# Changing a nanobody against a four helix bundle protein

The target was a four helix bundle protein: MQNEKEKFKKDFIKRLISFSLRTLDFCKIDTKDRRLWVVINQLIRSATSIGANVVEAKSSSSRRDYIKFFEIALKSANETKYWLILIKELVSDKNKAEELLAEVDEISKIIGSSVLTLKGKK

The starting nanobody, numbered sequentially along its chain, was: EVQLVESGGGLVQPGGSLTLSCAASGFILDLNVAAWYRQAPGKKRELVAAIFDNGGTLYMDSVKGRFTISRDNAKNSVYLQMNSLRAEDTAVYYCARARHVMSDDASWGQGTLVTVSS

Computed backbone of the complex, before any changes:
Amino acid sequence: MQNEKEKFKKDFIKRLISFSLRTLDFCKIDTKDRRLWVVINQLIRSATSIGANVVEAKSSSSRRDYIKFFEIALKSANETKYWLILIKELVSDKNKAEELLAEVDEISKIIGSSVLTLKGKK
Amino acid sequence: EVQLVESGGGLVQPGGSLTLSCAASGFILDLNVAAWYRQAPGKKRELVAAIFDNGGTLYMDSVKGRFTISRDNAKNSVYLQMNSLRAEDTAVYYCARARHVMSDDASWGQGTLVTVSS
């Protein structure tokens, strides 16, 4: 067990992994619609990129690089919202897409708050 | 340094409600994340809910829809409204404050006991 100081960081990373896995599961759509294939591929890339970049920030050697990886994660979260909006219009079961949209919206707020804090002179 | 004081814990029946409060004193500038954790006997401490300065929130799955985290910046206070309480919610609840979501260093309160018993 890691000490309690790092618990908050670990819980957030677990949430990002869970989001990625839920998105991958959602993307098991069996379809011959080539439009849907394109959107699914883009959604997978952007959704999994969120957590990947937050993890990359942990390994950063400078504050500037740390912030840069968080900014890329934020950009990826916003991109994921767009792909989920598109895929929601292309699928019959809109409820799962709406759940993922709500989750990534919260994730983007969390990352956005952290980017602003990290850029401050505090 | 910041000091955090929780209150509002107690004994409640299943289905009942409680509001936990966490008052911060001391230097709290740039502590933009506030959170509630809980620890049940024999279990590891787990995140329950967090709130950020821009209104972003995070809830564990088992409390989503039943618990609501909120903050009052004028009073330097954070609240956890707990509705539809279950026996599994019995735990010591801890308030935490940190600079951002990936901070290595968080401030913790002493905890307040919530017991849900039929």

All structures and binding outcomes here were predicted by computer, and none was measured in an experiment.

(1) M102W changed a CDR3 methionine that lay among the target's K9, I13, V54, K58 and F70. Predicted binding was reduced, and the starting design remained the current lead. The mutant could not be placed reliably on the target. A rigid indole may have been too bulky for a site that accommodated a slender, flexible chain.

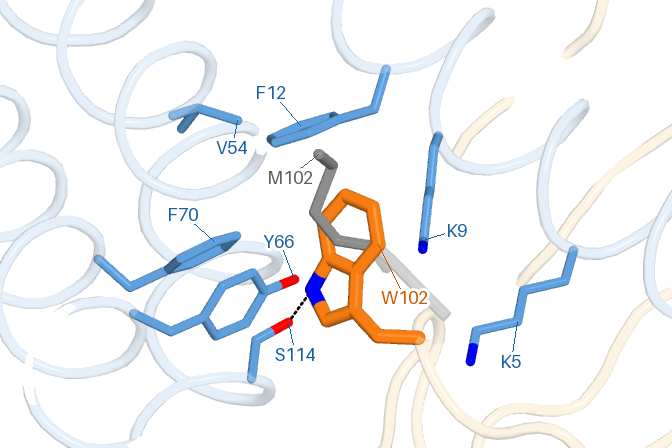
M102W is shown with the old side chain in gray, the new one in orange, and target residues including K9, V54 and F70 in blue. Each close-up shows one of several predicted models, with close polar atoms joined by dashes; some don't hold up in repeat predictions, and the text doesn't count them.

(2) M102D put a short, charged side chain in place of the same methionine, beside the target's I13, V54 and F70. This mutant was predicted to bind worse and was dropped. Its position on the target was uncertain, but burying a carboxylate among nonpolar groups would probably have been costly, even with lysines nearby.

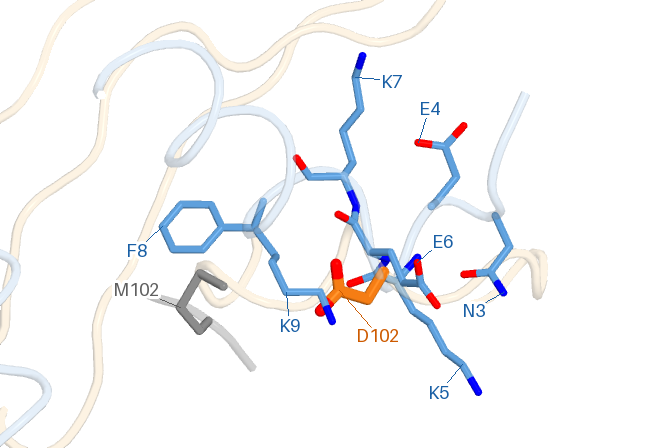
M102D is overlaid on the earlier design's pose, with target residues N3 through K9.

(3) N54D/D104P/D105S altered two loops. In CDR2, N54 rested against the target's K109 and hydrogen bonded to its backbone. In CDR3, D104 formed a salt bridge with target K9, while D105 only grazed target K5. The calculation disfavored the set, and it was not kept. No dependable complex emerged. Losing the salt bridge may have mattered, but the three changes could not be judged separately.

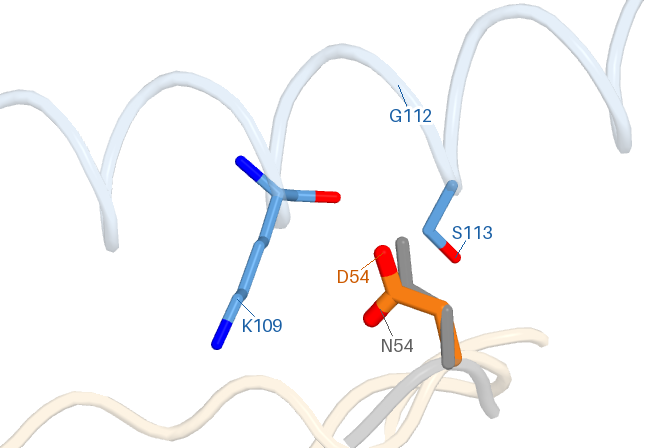
N54D is overlaid on the earlier design's pose, beside target K109, G112 and S113.

(4) S103N enlarged a CDR3 serine that made only glancing contact with the target's K5 and K9. The mutant was expected to be a weaker binder, so serine stayed. No binding arrangement was predicted with confidence, and the serine's slight contacts did not explain the loss.

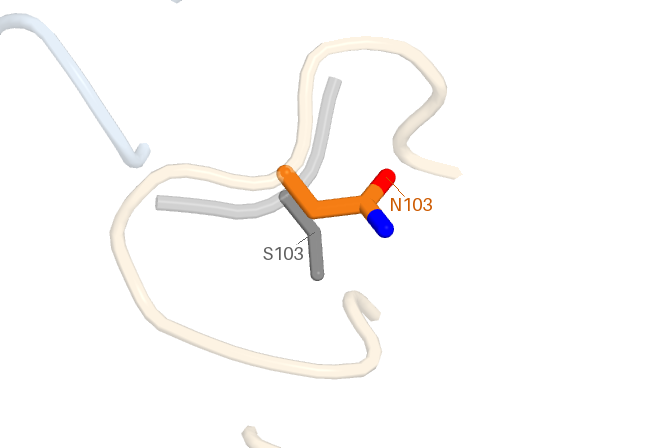
S103N is shown with no target residue close enough to draw.

(5) A106F placed an aromatic ring at a CDR3 position that had no consistent contact with the target. Predicted binding improved, and this mutant became the current lead. F106 settled against target K5 and F8, probably helping by covering the lysine's hydrocarbon stem and the phenylalanine's ring. Elsewhere, the binder's H100 exchanged target T117 for Y66, its V101 reached target F70, and its A35 lost contact with target F8.

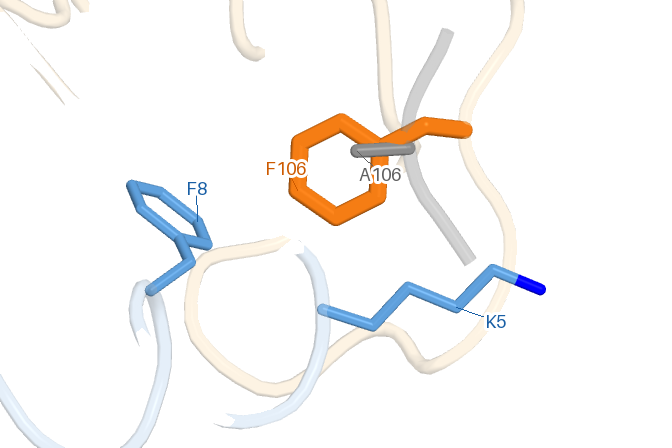
A106F is shown with target K5 and F8.

(6) I28T/G56A/L58M combined one CDR1 change with two in CDR2. I28 had no lasting target contact, G56 brushed the target's E106 and K109, and L58 lay against its F12, R15 and I110. The combination was computed to be favorable, and all three changes were carried forward. T28 stayed out of the interface, A56 met target K109, and M58 spanned target F8, D11, F12 and I110, perhaps because an unbranched chain followed that surface more easily. The binder's H100 returned from target Y66 to T117, while its N32 lost a hydrogen bond to T117 and its F52 left target S113. This mutant alone could not show which change helped.

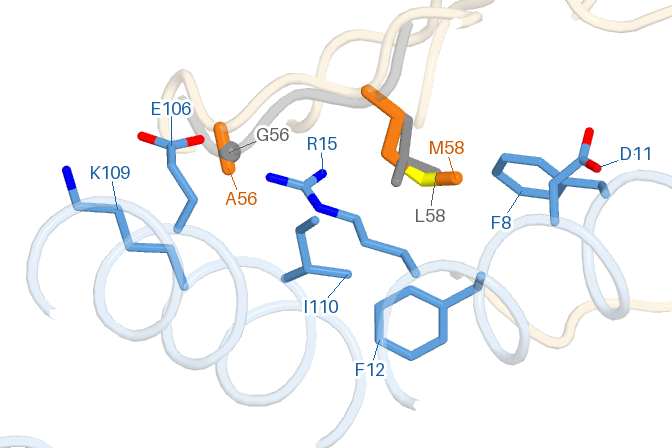
L58M and G56A are shown with target residues including F8, D11, F12, K109 and I110.

(7) L31E/D104W/D105R changed the charge at three positions. L31 in CDR1 and D105 in CDR3 scarcely reached target K122 and K5, respectively, whereas D104 made a backbone hydrogen bond with target K5 and the salt bridge with K9. Predicted binding was greatly reduced, and the current lead stood. W104 leaned on target K5 and F8 with neither polar link, and the binder's F106 lost its contact with F8. E31 remained marginal and R105 had no steady partner, making position 104 the likeliest cause, though it was not isolated here.

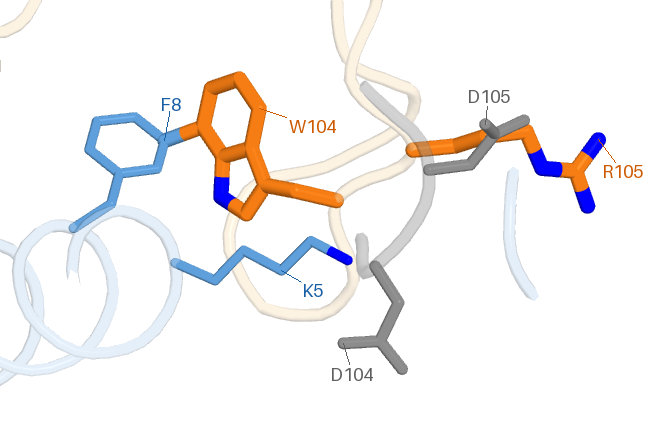
D104W and D105R are shown near target K5 and F8, with the old binder overlaid on the new pose.

(8) A34M lengthened a CDR1 residue that did not consistently touch the target. Predicted binding was essentially unchanged, and alanine was retained. Methionine found no target partner either, which probably explained the lack of effect.

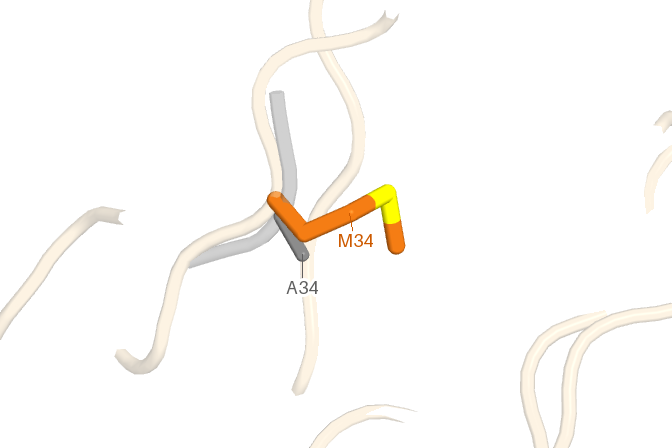
A34M is shown with no target residue within drawing range.

(9) D104W, on its own, replaced the CDR3 aspartate that linked to target K5 and K9. The mutant was predicted to bind far worse and was discarded. Tryptophan lay against K9, but the salt bridge and backbone hydrogen bond were gone. The binder's R99 also lost target T117, while its H100 gained target Y66. Nonpolar contact with the lysine was apparently a poor substitute for pairing with its charge.

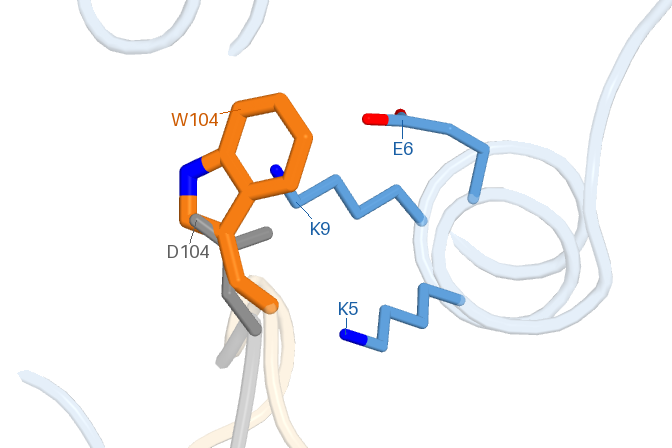
D104W is shown with target K5, E6 and K9.

(10) M58L restored the original leucine in CDR2, where methionine touched target F8, D11, F12 and I110. The reversal was computed to be unfavorable, so methionine stayed. Leucine kept only the F8 contact, and the binder's R99 lost target T117. This isolated one change from mutant 6 and suggested that methionine's reach had contributed to that gain.

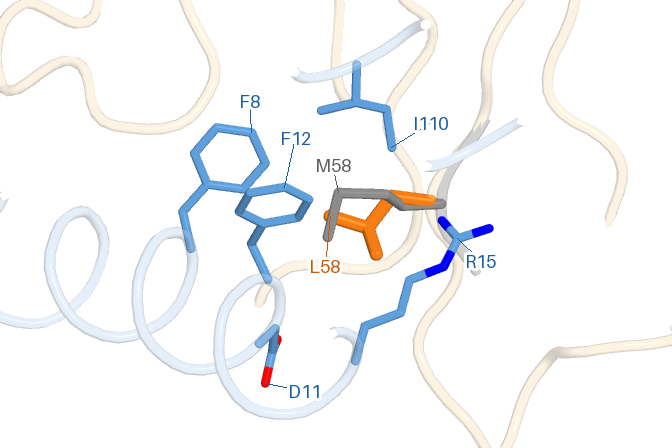
M58L is shown with target F8, D11, F12, R15 and I110.

(11) A98L enlarged a CDR3 alanine that had no regular partner on the target. The calculation favored this mutant, which became the current lead. L98 reached target F8, and the likely benefit was further burial of a ring already contacted by the binder's M58 and F106.

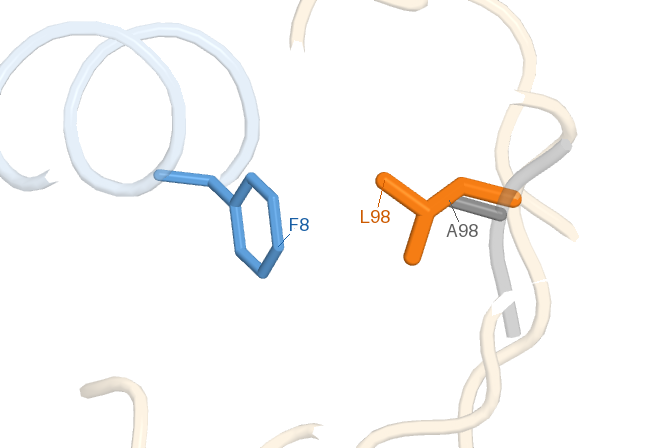
A98L is shown with target F8.

(12) D53H/N54Q/F106E changed three interface residues. In CDR2, D53 hydrogen bonded to target S113 and N54 to the backbone of target K109, while F106 in CDR3 covered target K5 and F8. Predicted binding was reduced, and none of the changes was kept. Both hydrogen bonds disappeared, with H53 only skimming target S113 and L116 and Q54 still resting on K109. E106 retained K5 but lost F8. The binder's H100 left target T117, although its L31 gained target L116, T117 and K121. Giving up the aromatic contact was a plausible cost, but it could not be separated from the CDR2 changes.

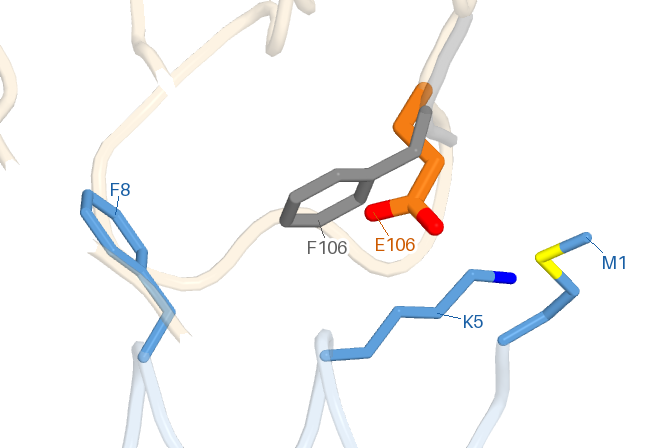
F106E is shown with target M1, K5 and F8.

(13) F52Y/M58L/M102F exchanged three hydrophobic residues. F52 in CDR2 touched target I110, M58 touched target F8, D11, F12 and I110, and M102 sat against target K9, V54, K58 and F70. The mutant was expected to be a much weaker binder and was set aside. Y52 kept I110, F102 kept the methionine's partners and added target I13, and L58 again held only F8. Salt bridges also formed from binder R45 and D61 to target E4 and K14, respectively. M58L had already been unfavorable alone, but the contacts did not explain the larger loss. The ring at 102 may have fitted poorly despite touching the same residues.

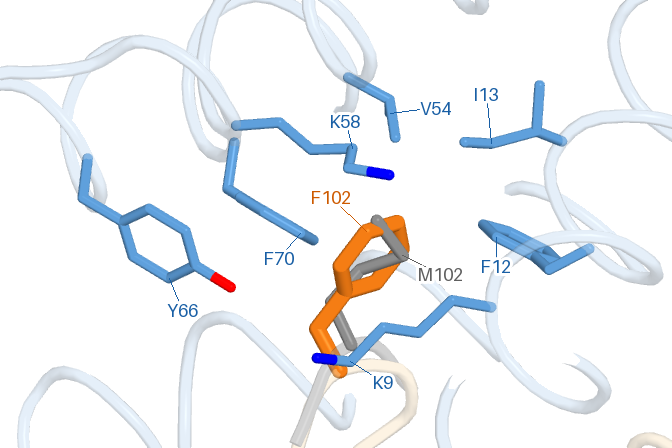
M102F is shown with target residues including K9, I13, V54, K58 and F70.

(14) D30G removed a CDR1 side chain that had no stable target contact in the current lead. Predicted binding stayed about the same, and the change was not adopted. Glycine likewise remained out of contact, suggesting that this position contributed little.

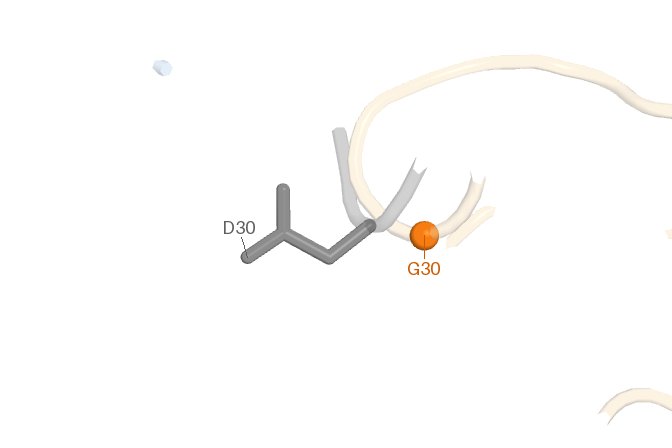
D30G is shown with no target residue near enough to include.

(15) N54P/L98V replaced the CDR2 asparagine that hydrogen bonded to the backbone of target K109 and the CDR3 leucine that touched target F8. The mutant was predicted to bind better and became the current lead. P54 lay against K109 without the hydrogen bond, and V98 hardly reached F8. The binder's D53 lost its earlier hydrogen bond to target S113, though a backbone one was present, and its M58 left target F8 and F12. Meanwhile, the binder's L31 settled onto target L116 and K121 and made a backbone hydrogen bond to T117. Proline may have stiffened CDR2 in a useful shape, but neither change was tested alone, and the same L31 contacts had not rescued mutant 12.

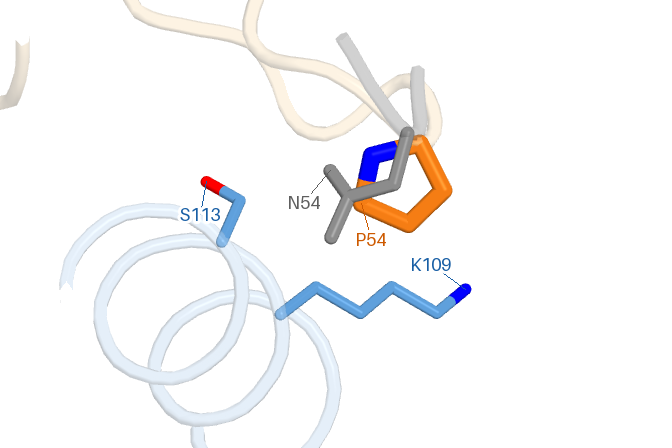
N54P is shown with target K109 and S113.

(16) D104Y replaced the CDR3 aspartate that bonded to target K5 and K9 but also sat close to the like charge of target E6. The calculation strongly disfavored it, and aspartate stayed. Tyrosine kept the backbone hydrogen bond to K5, lay along both lysines, and hydrogen bonded to E6 and K9. However, the salt bridge was lost, as was a backbone hydrogen bond between binder M102 and target Y66. As with tryptophan, new contacts apparently could not replace the charge pair.

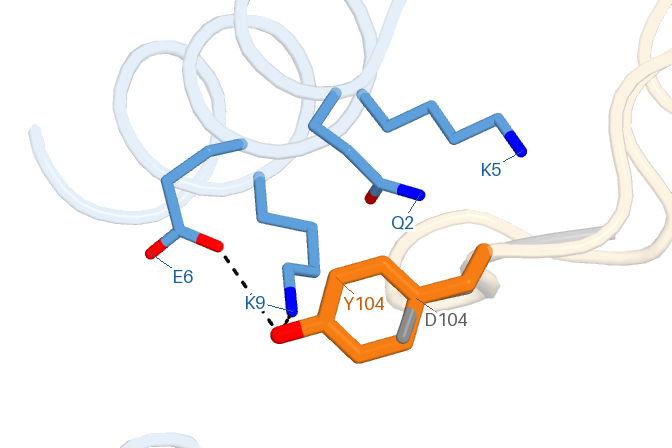
D104Y is shown with target Q2, K5, E6 and K9.

The best design overall was mutant 15, which carried I28T/N54P/G56A/L58M/A98V/A106F. It was predicted to bind far better than the starting nanobody, and its interface was modelled with confidence.

Its sequence was: EVQLVESGGGLVQPGGSLTLSCAASGFTLDLNVAAWYRQAPGKKRELVAAIFDPGATMYMDSVKGRFTISRDNAKNSVYLQMNSLRAEDTAVYYCARVRHVMSDDFSWGQGTLVTVSS

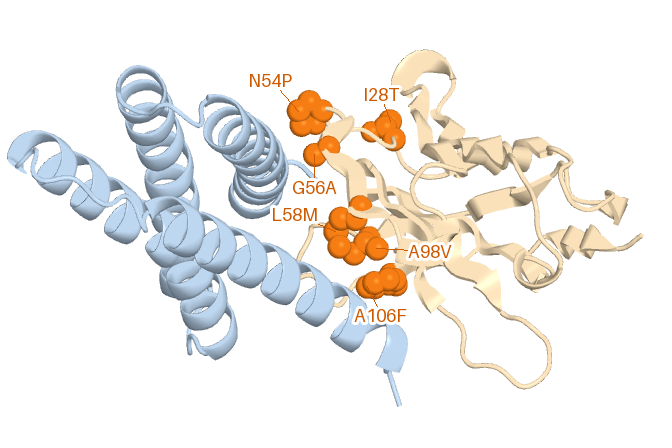
The whole final complex is shown with the target in pale blue, the binder in pale orange, and side chains that differ from the start as orange spheres.

Against this target, the predictions favored an interface built around CDR3. They preferred a flexible methionine at 102 against target I13, V54 and F70, an aspartate at 104 paired with target K9, and a phenylalanine at 106 over target K5 and F8. The binder's H100 and V101 also met the target around S114, and its framework touched target E4 and F8, but those binder residues were never varied.

Around that core, the predictions favored modest nonpolar side chains. Methionine outperformed leucine at 58, and leucine outperformed alanine at 98. Proline at 54, alanine at 56 and valine at 98 were supported only in combinations. The calculations argued against tryptophan or aspartate at 102, asparagine at 103 and, most strongly among single changes, an aromatic residue in place of the charge at 104. Single changes that stayed clear of the target, at 30 and 34, brought no predicted benefit.